Substitutions in a minibinder against an AAA family ATPase

Target sequence: MTTLHLMVGLPGAGKTTLARQLAAEQRALRLTPDEWMIPLFGAPDVNGRRDVLEGRMLALALEAVRLGIDVVLDFGCWSRDERSAVRSLTEAAGAVFRLVYLPVEPAAQRARIDRRREPALRIGDAELAQARALFEEPDRAETDGRAVDNPPAGSASWEEWAAARWPGLTQN

Starting binder sequence: LYDKLLPLVVSQDKDDLKNVPAEKVEKFVDKIVEHFMKFLAKHSDDSEEELEEYRKNMRKILMKLVKEHIENIKKNS

Backbone model:
């Protein structure tokens, strides 16, 4: 069964290293926004352009799984709603959704970020604290694939919610 | 649109990838770039010169992604 793997973790968790290994082992298409944002715009996010890029990458991922190609989506997806939306879209495309969560201890996280060769991916203590405050850690129901969340009030479906979250997701 | 061109890029058949004409790969990349730039331009006030620079750079990134994916398939078959 075709599988979309969603990499989840804070900066410095090792997501990209594991994503490369998984993509090679599974012959999966690996989509990593940082590898596109930096050459295009010089930064990991510029004026909401990351959201548009991620939407186009998610659209490409869904097309790939419909054609039987495994995908590794190396997004952050710090919120539970984001992860639920990707799961719902993946399952609607007829593929298996797999959440790959990499936790990281703060000290190890700091050390790994300090060692990054790409300066645009180095972030300071205030940015790390904000990331940790925004991050909704996956619980066991999510990591075991048992989570069945409805979209938040105001959205009729995860498709509608996702289209608002990622402006580039749909062709309008 | 993507469903007609995407199999050329993500095929797991090594022989199919060896024989893919460069023109088909370039057409696939150009269609993806077109769709990315359409949404980027819709959500920004960038000048035409800036958008054209982004288009050229996006094309380079996608060509690199396609080549990397092809190499991964050849390596692991």
């Amino acid at each position: 069964m075709t599988t979309l793997h969603l990499m989840v973790g804070l900066p410095g968790a090792g997501k990209t290293t594991l994503a490369r290994q998984l993509a090679a082992e599974q012959r999966a298409l690996r989509l990593t926004p940082d590898e596109w944002m930096i050459p295009l715009f010089g930064a990991p996010d510029v004026n909401g352009r990351r959201d548009v890029l991620e939407g186009r990458m998610l659209a490409l991922a869904l097309e790939a799984v419909r054609l039987g190609i495994d995908v590794v989506l190396d997004f952050g997806c710090w919120s539970r709603d984001e992860r639920s939306a990707v799961r719902s879209l993946t399952e609607a495309a007829g593929a298996v959704f797999r959440l790959v969560y990499l936790p990281v201890e703060p000290a190890a996280q700091r050390a790994r970020i300090d060692r990054r060769r790409e300066p645009a991916l180095r972030i300071g203590d205030a940015e790390l604290a904000q990331a940790r405050a925004l991050f909704e850690e996956p619980d066991r129901a999510e990591t075991d694939g048992r989570a069945v969340d409805n979209p938040p009030a105001g959205s009729a479906s995860w498709e509608e919610w996702a289209a608002a979250r990622w402006p580039g997701l749909t062709q309008n | 649109l993507y469903d007609k061109l995407l199999p050329l890029v993500v095929s797991q058949d090594k022989d199919d990838l060896k024989n893919v004409p460069a023109e088909k790969v370039e057409k696939f990349v150009d269609k993806i770039v077109e769709h990315f730039m359409k949404f980027l331009a819709k959500h920004s006030d960038d000048s035409e010169e800036e958008l054209e620079e982004y288009r050229k750079n996006m094309r380079k990134i996608l060509m690199k992604l396609v080549k990397e994916h092809i190499e991964n398939i050849k390596k692991n078959s």

The target is an AAA family ATPase, and the site on it is largely helical. It offers a hydrophobic surface that includes Leu29, Trp36, Leu40, Phe41, Leu53 and Leu67, interspersed with Arg27, Arg30, Arg49 and Arg56. The 77-residue binder meets it mainly through helices 1, 3 and 4. All structures and binding outcomes here are computational predictions, and none comes from an assay.

Each variant is compared with the template, the best design so far, which is initially the starting binder. Substitutions are always in the binder, and target residues are labelled as such.

1. The first variant carries p.His43Tyr in helix 3, where the histidine rests against target Val52. Computationally, it binds comparably to the template. Tyrosine keeps that contact and reaches target Pro167, while binder Ile73 picks up target Arg27. The larger ring seems to fit without adding much, and the template stays.

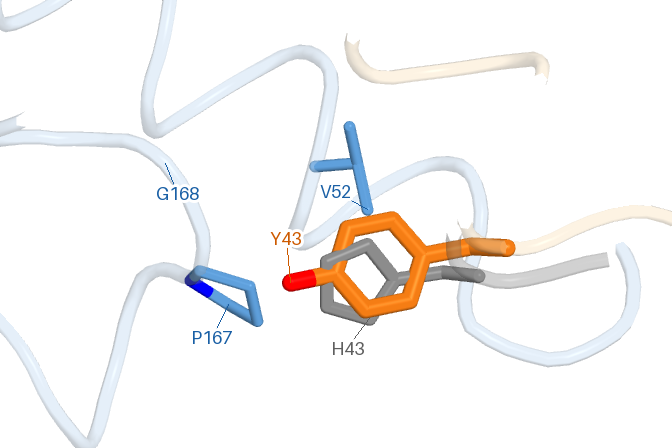
The p.His43Tyr substitution beside target Val52 and Pro167, with the old side chain gray, the new one orange and target residues blue. The close-ups each come from a single predicted structure, whose polar contacts are dashed; the text follows the consensus of the predictions, so the two can differ.

2. Binder Phe36, also in helix 3, lies against target Trp36, Leu53 and Arg56, and p.Phe36Tyr adds a hydroxyl to its ring. Predicted binding moves downward. The variant cannot be placed reliably on the target, so its contacts are unknown. Plausibly, this largely nonpolar pocket has neither room nor a hydrogen-bond partner for the hydroxyl. Phenylalanine stays.

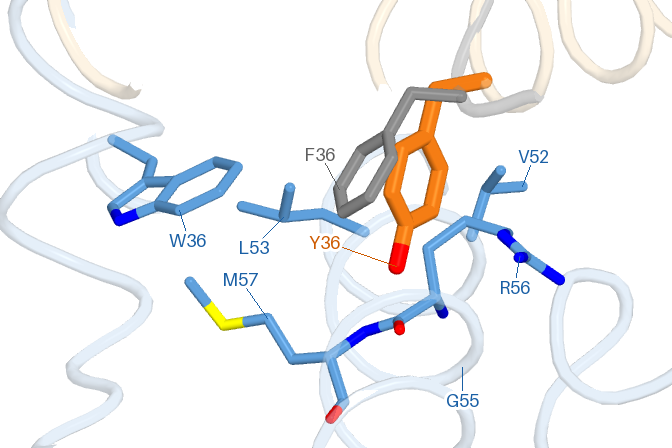
The p.Phe36Tyr variant overlaid on the template's pose, among target Trp36, Leu53, Arg56 and Met57.

3. In helix 4, p.Tyr54Phe removes the hydroxyl from a residue that touches target Phe41 and hydrogen-bonds to target Arg49. Under this substitution, modelled binding is essentially unaffected. The ring still meets target Phe41, but the hydrogen bond is gone. That bond probably contributes little, as is common where water can take its place. The template is unchanged.

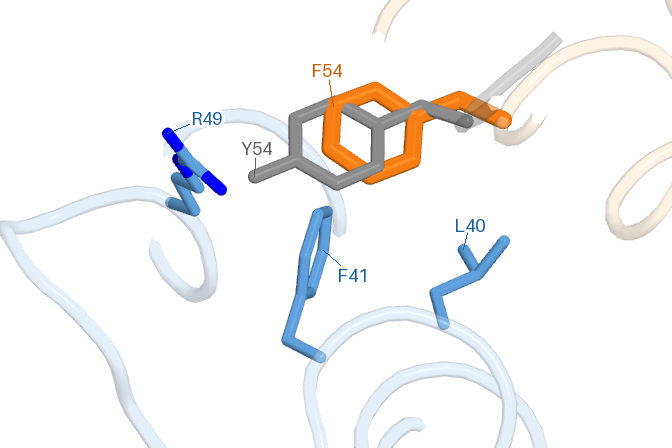
Position 54 with p.Tyr54Phe, near target Leu40, Phe41 and Arg49.

4. The substitution p.His69Leu replaces a helix 4 histidine that sits against target Ala28 and Leu29. It is predicted to make a looser binder than the template and is dropped. No dependable pose emerges to explain why. The flat shape or polarity of histidine may suit this spot better than a branched hydrocarbon does.

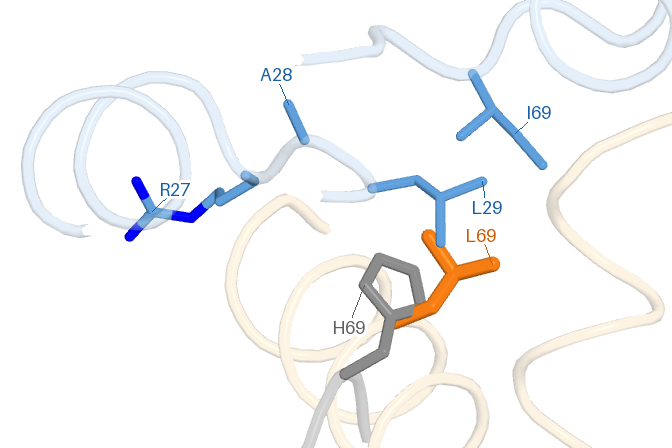
The p.His69Leu substitution next to target Arg27, Ala28 and Leu29.

5. With p.Tyr54His, a smaller, more polar ring replaces the tyrosine that contacts target Phe41 and Arg49. This variant is computed to bind about as well as the template, which stays. Histidine touches target Leu40 and Phe41 without bonding to the arginine, and binder Ile73 meets target Arg27. Again, the tyrosine's hydrogen bond looks dispensable.

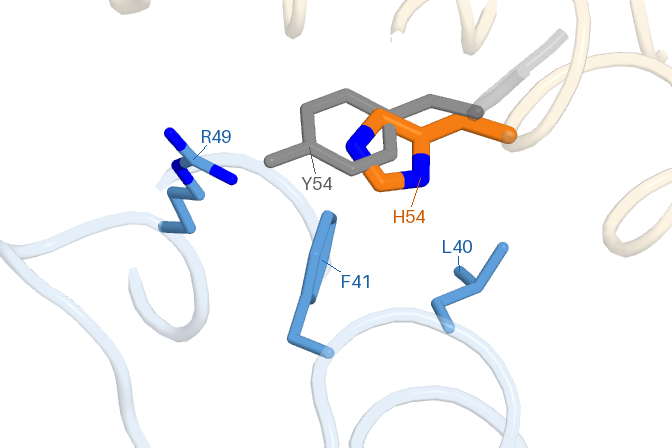
The p.Tyr54His substitution with target Leu40, Phe41 and Arg49.

6. This variant combines p.Met58Trp and p.Leu65Glu in helix 4. The methionine lies on target Trp36 and Leu40, and the leucine on target Leu29. The predicted direction for binding is downward, and the variant's placement is uncertain. Tryptophan could crowd the interface, or glutamate could put a charge against a nonpolar surface, but the two effects cannot be separated. Neither substitution is kept.

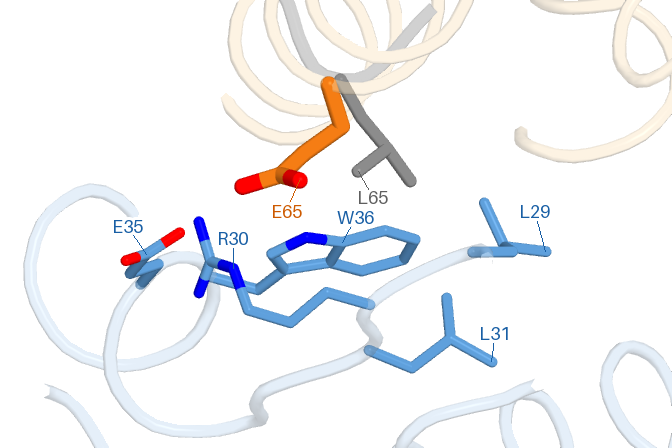
The p.Leu65Glu substitution near target Leu29, Arg30, Glu35 and Trp36.

7. Binder His35 in helix 3 only grazes target Arg56, and p.His35Phe gives it a nonpolar ring. Under this change, predicted binding is better. Phenylalanine lies against target Arg56, and its backbone hydrogen-bonds to that residue. Arginine's long hydrocarbon stem and flat charged tip both pair well with aromatic rings, which may explain the gain. This variant becomes the template.

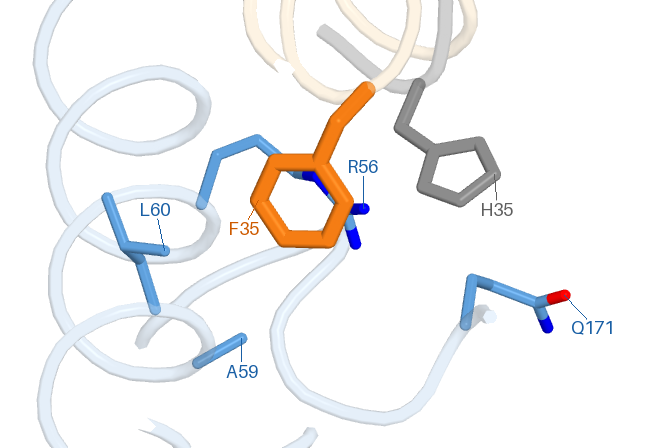
The p.His35Phe substitution beside target Arg56, Ala59 and Leu60.

8. Next, p.Phe36Ser removes the ring now surrounded by target Trp36, Leu53, Arg56, Met57 and Leu60. The result is expected to be a far looser binder, and no convincing pose is found. Small, polar serine would presumably leave the pocket empty. Together with the tyrosine variant, this suggests a need for both bulk and a nonpolar ring edge, and Phe36 remains.

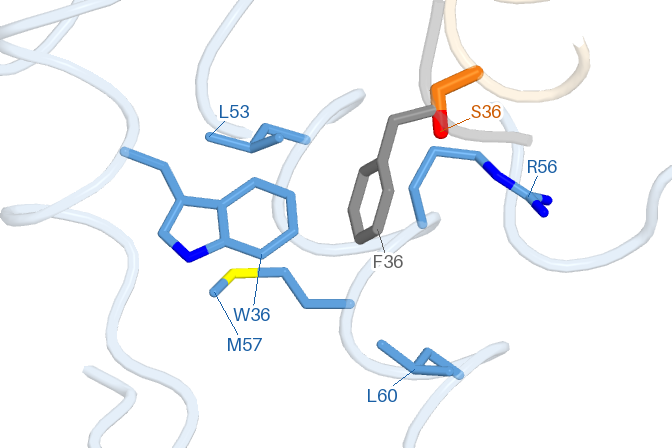
The p.Phe36Ser substitution amid target Trp36, Leu53, Arg56, Met57 and Leu60.

9. Helix 3 receives p.Phe35Ile and p.Leu40Ile together. The phenylalanine packs against and bonds to target Arg56, while the leucine touches target Val52. Computationally, the pair binds on a par with the template and is not adopted. Binder Ile35 scarcely reaches the arginine, and binder Ile40 contacts target Phe41 instead of Val52. Either one change offsets the other, or hydrophobic character at position 35 matters more than the ring itself.

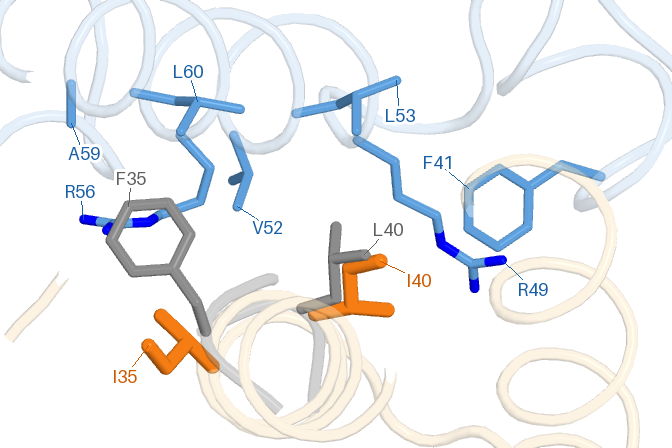
The p.Phe35Ile and p.Leu40Ile substitutions with target Phe41, Val52, Leu53 and Arg56.

10. At the end of helix 4, p.Asn76Gln lengthens a residue that hydrogen-bonds to the backbone of target Ala24, touches target Arg27 and bonds to that arginine through its own backbone. Predicted binding shifts in neither direction. Glutamine keeps the Ala24 bond and the packing but loses the bond to Arg27. This end of the helix appears forgiving, and the template stands.

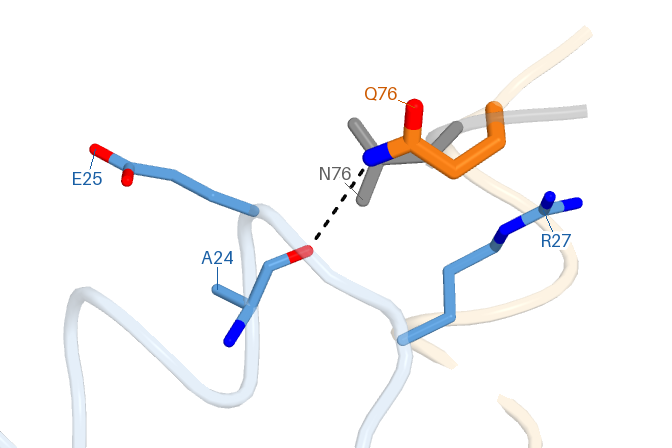
The p.Asn76Gln substitution near target Ala24, Glu25 and Arg27.

11. This variant brings p.Tyr54Asp, p.Leu62Phe and p.Leu65Ile to helix 4. In the template, Tyr54 contacts target Phe41 and Arg49, Leu62 contacts target Trp36, and Leu65 contacts target Leu29. Under the combination, modelled binding is worse, so it is set aside. Aspartate only brushes target Leu40 and Phe41, phenylalanine meets target Trp36 and Leu60, and isoleucine trades target Leu29 for Trp36. Disturbed packing around the tryptophan is a possible cause, though no single substitution can be blamed.

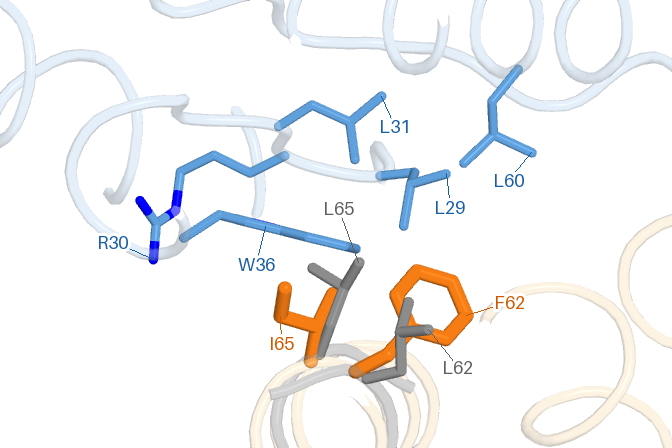
The p.Leu62Phe and p.Leu65Ile substitutions around target Leu29, Trp36 and Leu60.

12. With p.Asn76Ile, a hydrocarbon replaces the amide of the residue bonded to target Ala24 and Arg27. The variant is predicted to be neither tighter nor looser than the template, which stays. Isoleucine touches target Arg27 without hydrogen bonding, binder Ile73 joins it there, and binder Phe39 leaves target Gln171. Polar contacts at position 76 therefore seem optional.

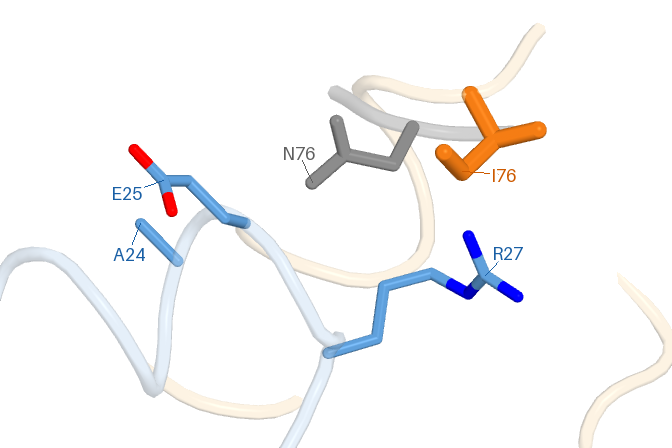
The p.Asn76Ile substitution alongside target Ala24, Glu25 and Arg27.

13. In helix 1, p.Val10Phe enlarges a side chain that now makes only glancing contact with target Ile69. Computationally, this variant binds far more favorably than the template and replaces it. Phenylalanine reaches target Leu29, and binder Gln12 gains hydrogen bonds with target Gln26 and Arg27, all involving backbone atoms. Binder His69 loses its contact with target Leu29, and binder Asn76 no longer packs against target Arg27. The ring probably fills hydrophobic space that valine cannot reach and may help seat the neighboring loop.

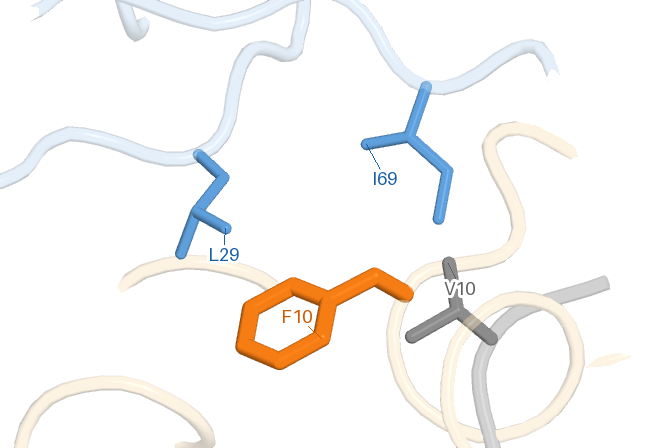
The p.Val10Phe substitution with target Leu29 and Ile69.

14. Here p.Phe39Ala in helix 3 accompanies p.Asn57Ile in helix 4. The phenylalanine contacts target Arg56, Gly168, Gln171 and Asn172, whereas the asparagine hardly meets target Pro39 and Leu40. Predicted binding moves upward, and both substitutions enter the template. Alanine retains target Arg56 and Gln171, and isoleucine settles onto target Pro39 and Leu40. Binder Tyr54 also gains target Leu40 as binder Ile61 loses it. Better nonpolar coverage may help, as may less bulk near the target's tail, but neither change is tested alone.

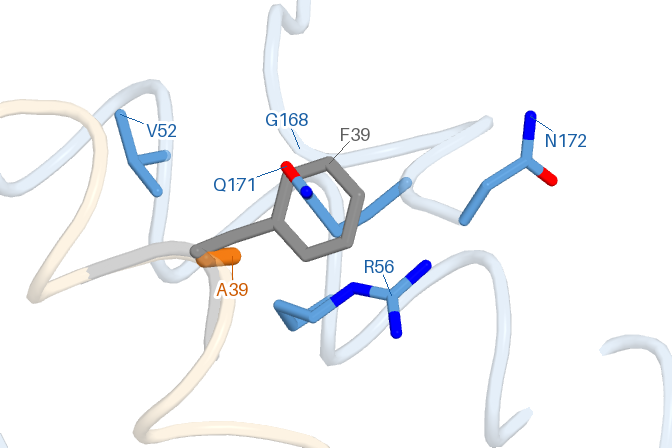
The p.Phe39Ala substitution near target Arg56, Gly168, Gln171 and Asn172.

15. This variant combines p.Leu1Gly, p.Leu6Phe and p.Tyr54Asp. Binder Leu1, at the start of the chain, touches target Glu63, and Leu6 in helix 1 touches target Glu63, Ala64, Leu67 and Ile69. Binder Tyr54 contacts target Leu40, Phe41 and Arg49. Under these changes, computed binding is better, and all are carried forward. Glycine makes no lasting contact, and aspartate keeps only target Leu40. Phenylalanine leaves target Glu63 but adds target Leu29 and Leu60. Elsewhere, binder Ile32 meets target Leu60, binder Ile61 regains target Leu40, and binder Gln12 loses bonds to target Gln26 and Asp70. The ring's broader hydrophobic reach is an appealing explanation, although the credit belongs to the whole set.

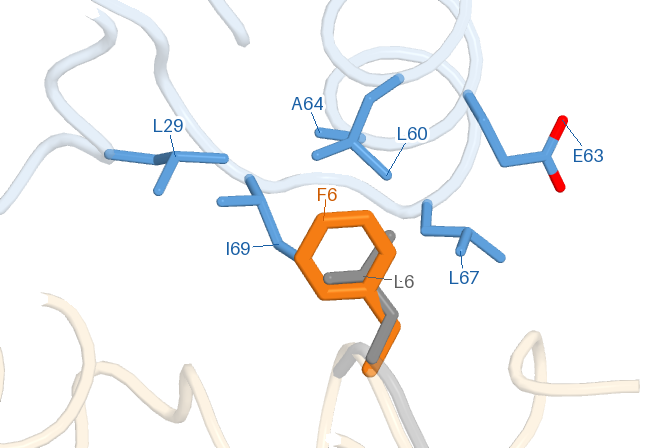
The p.Leu6Phe substitution among target Leu29, Leu60, Ala64, Leu67 and Ile69.

16. The substitution p.Leu40Ala shortens a helix 3 side chain resting on target Val52 and Leu53. It is expected to loosen binding and is not kept. Alanine holds no consistent contact, and binder Ile61 loses target Leu40. Since isoleucine is tolerated here in variant 9, albeit with a second change, the need is probably for hydrophobic bulk more than for leucine specifically.

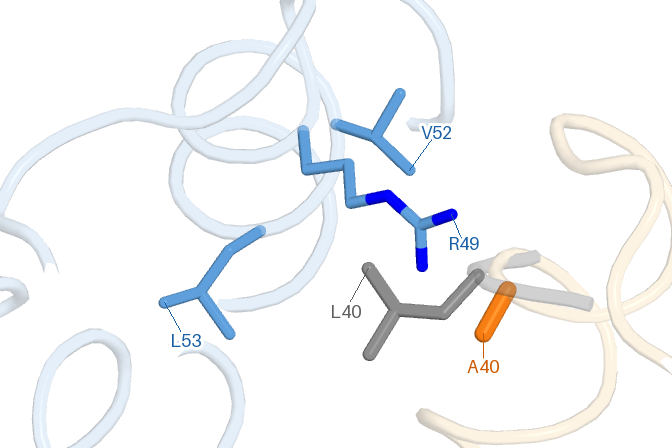
The p.Leu40Ala substitution facing target Arg49, Val52 and Leu53.

17. With p.Asp54Met, a flexible nonpolar chain replaces the aspartate touching target Leu40. Modelled binding is comparable to that of the template, so aspartate stays. Methionine adds target Phe41, while binder Ile61 loses target Leu40 and binder Leu65 moves from target Leu29 to Trp36. Position 54 appears indifferent to quite varied chemistry, hinting that aspartate drives neither the decline in variant 11 nor the gain in variant 15.

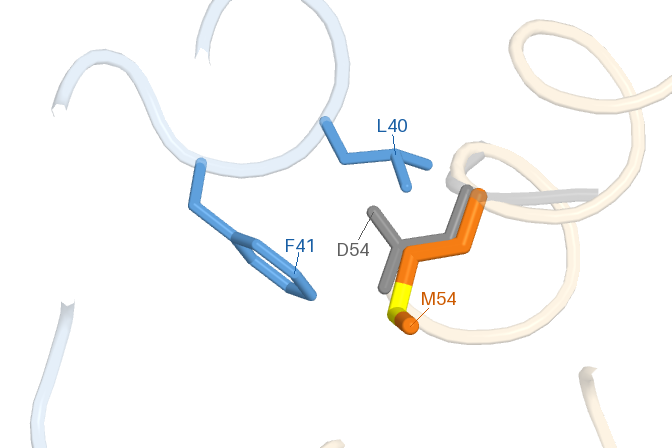
The p.Asp54Met substitution beside target Leu40 and Phe41.

18. In the loop between helices 3 and 4, p.Asp46Ser removes a charge that forms a salt bridge with target Arg49. Predicted binding shows no clear movement, and the template is retained. Serine has only marginal contact with the arginine. The bridge is probably exposed enough that water makes up for its loss.

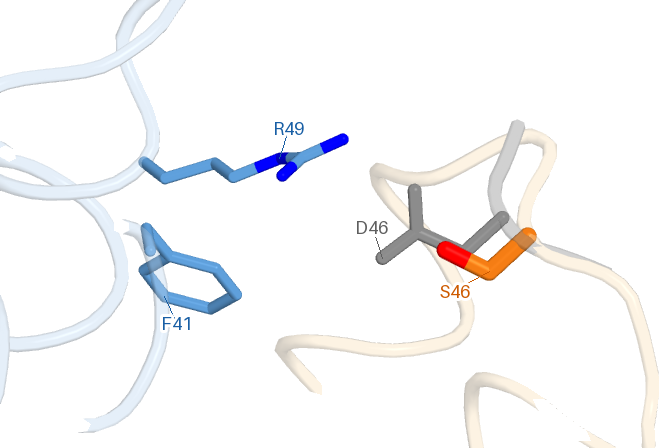
The p.Asp46Ser substitution near target Phe41 and Arg49.

The best design overall is variant 15, which carries p.Leu1Gly, p.Leu6Phe, p.Val10Phe, p.His35Phe, p.Phe39Ala, p.Tyr54Asp and p.Asn57Ile. It is predicted to bind far better than the starting binder, with a confidently modelled interface.

Final binder sequence: GYDKLFPLVFSQDKDDLKNVPAEKVEKFVDKIVEFFMKALAKHSDDSEEELEEDRKIMRKILMKLVKEHIENIKKNS

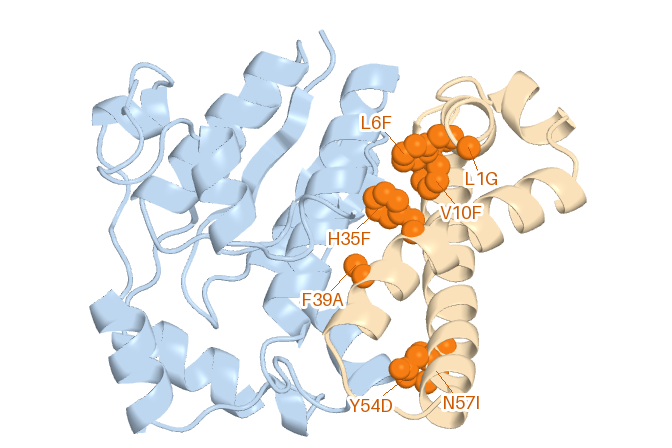
The final complex, with the target pale blue, the binder pale orange and side chains that differ from the start as orange spheres.

For this target, the predictions favor well-fitted hydrophobic side chains. Binder position 36 needs phenylalanine in the pocket by target Trp36, Leu53 and Met57, and position 40 needs aliphatic bulk against target Val52 and Leu53. Phenylalanine at position 10, reaching target Leu29, gives the largest predicted gain, and phenylalanine at position 35 improves on histidine beside target Arg56. Binder Phe6, Ala39 and Ile57 are favored too, though only as parts of combinations.

The predictions also favor keeping binder His69, Met58, Leu62 and Leu65, with the evidence for the last three coming from combined changes. They argue against polar groups at position 36 and against shrinking position 36 or 40. Positions 43, 46, 54 and 76 look tolerant, and the hydrogen bonds and salt bridge tested there seem to matter much less than filling the target's nonpolar surface.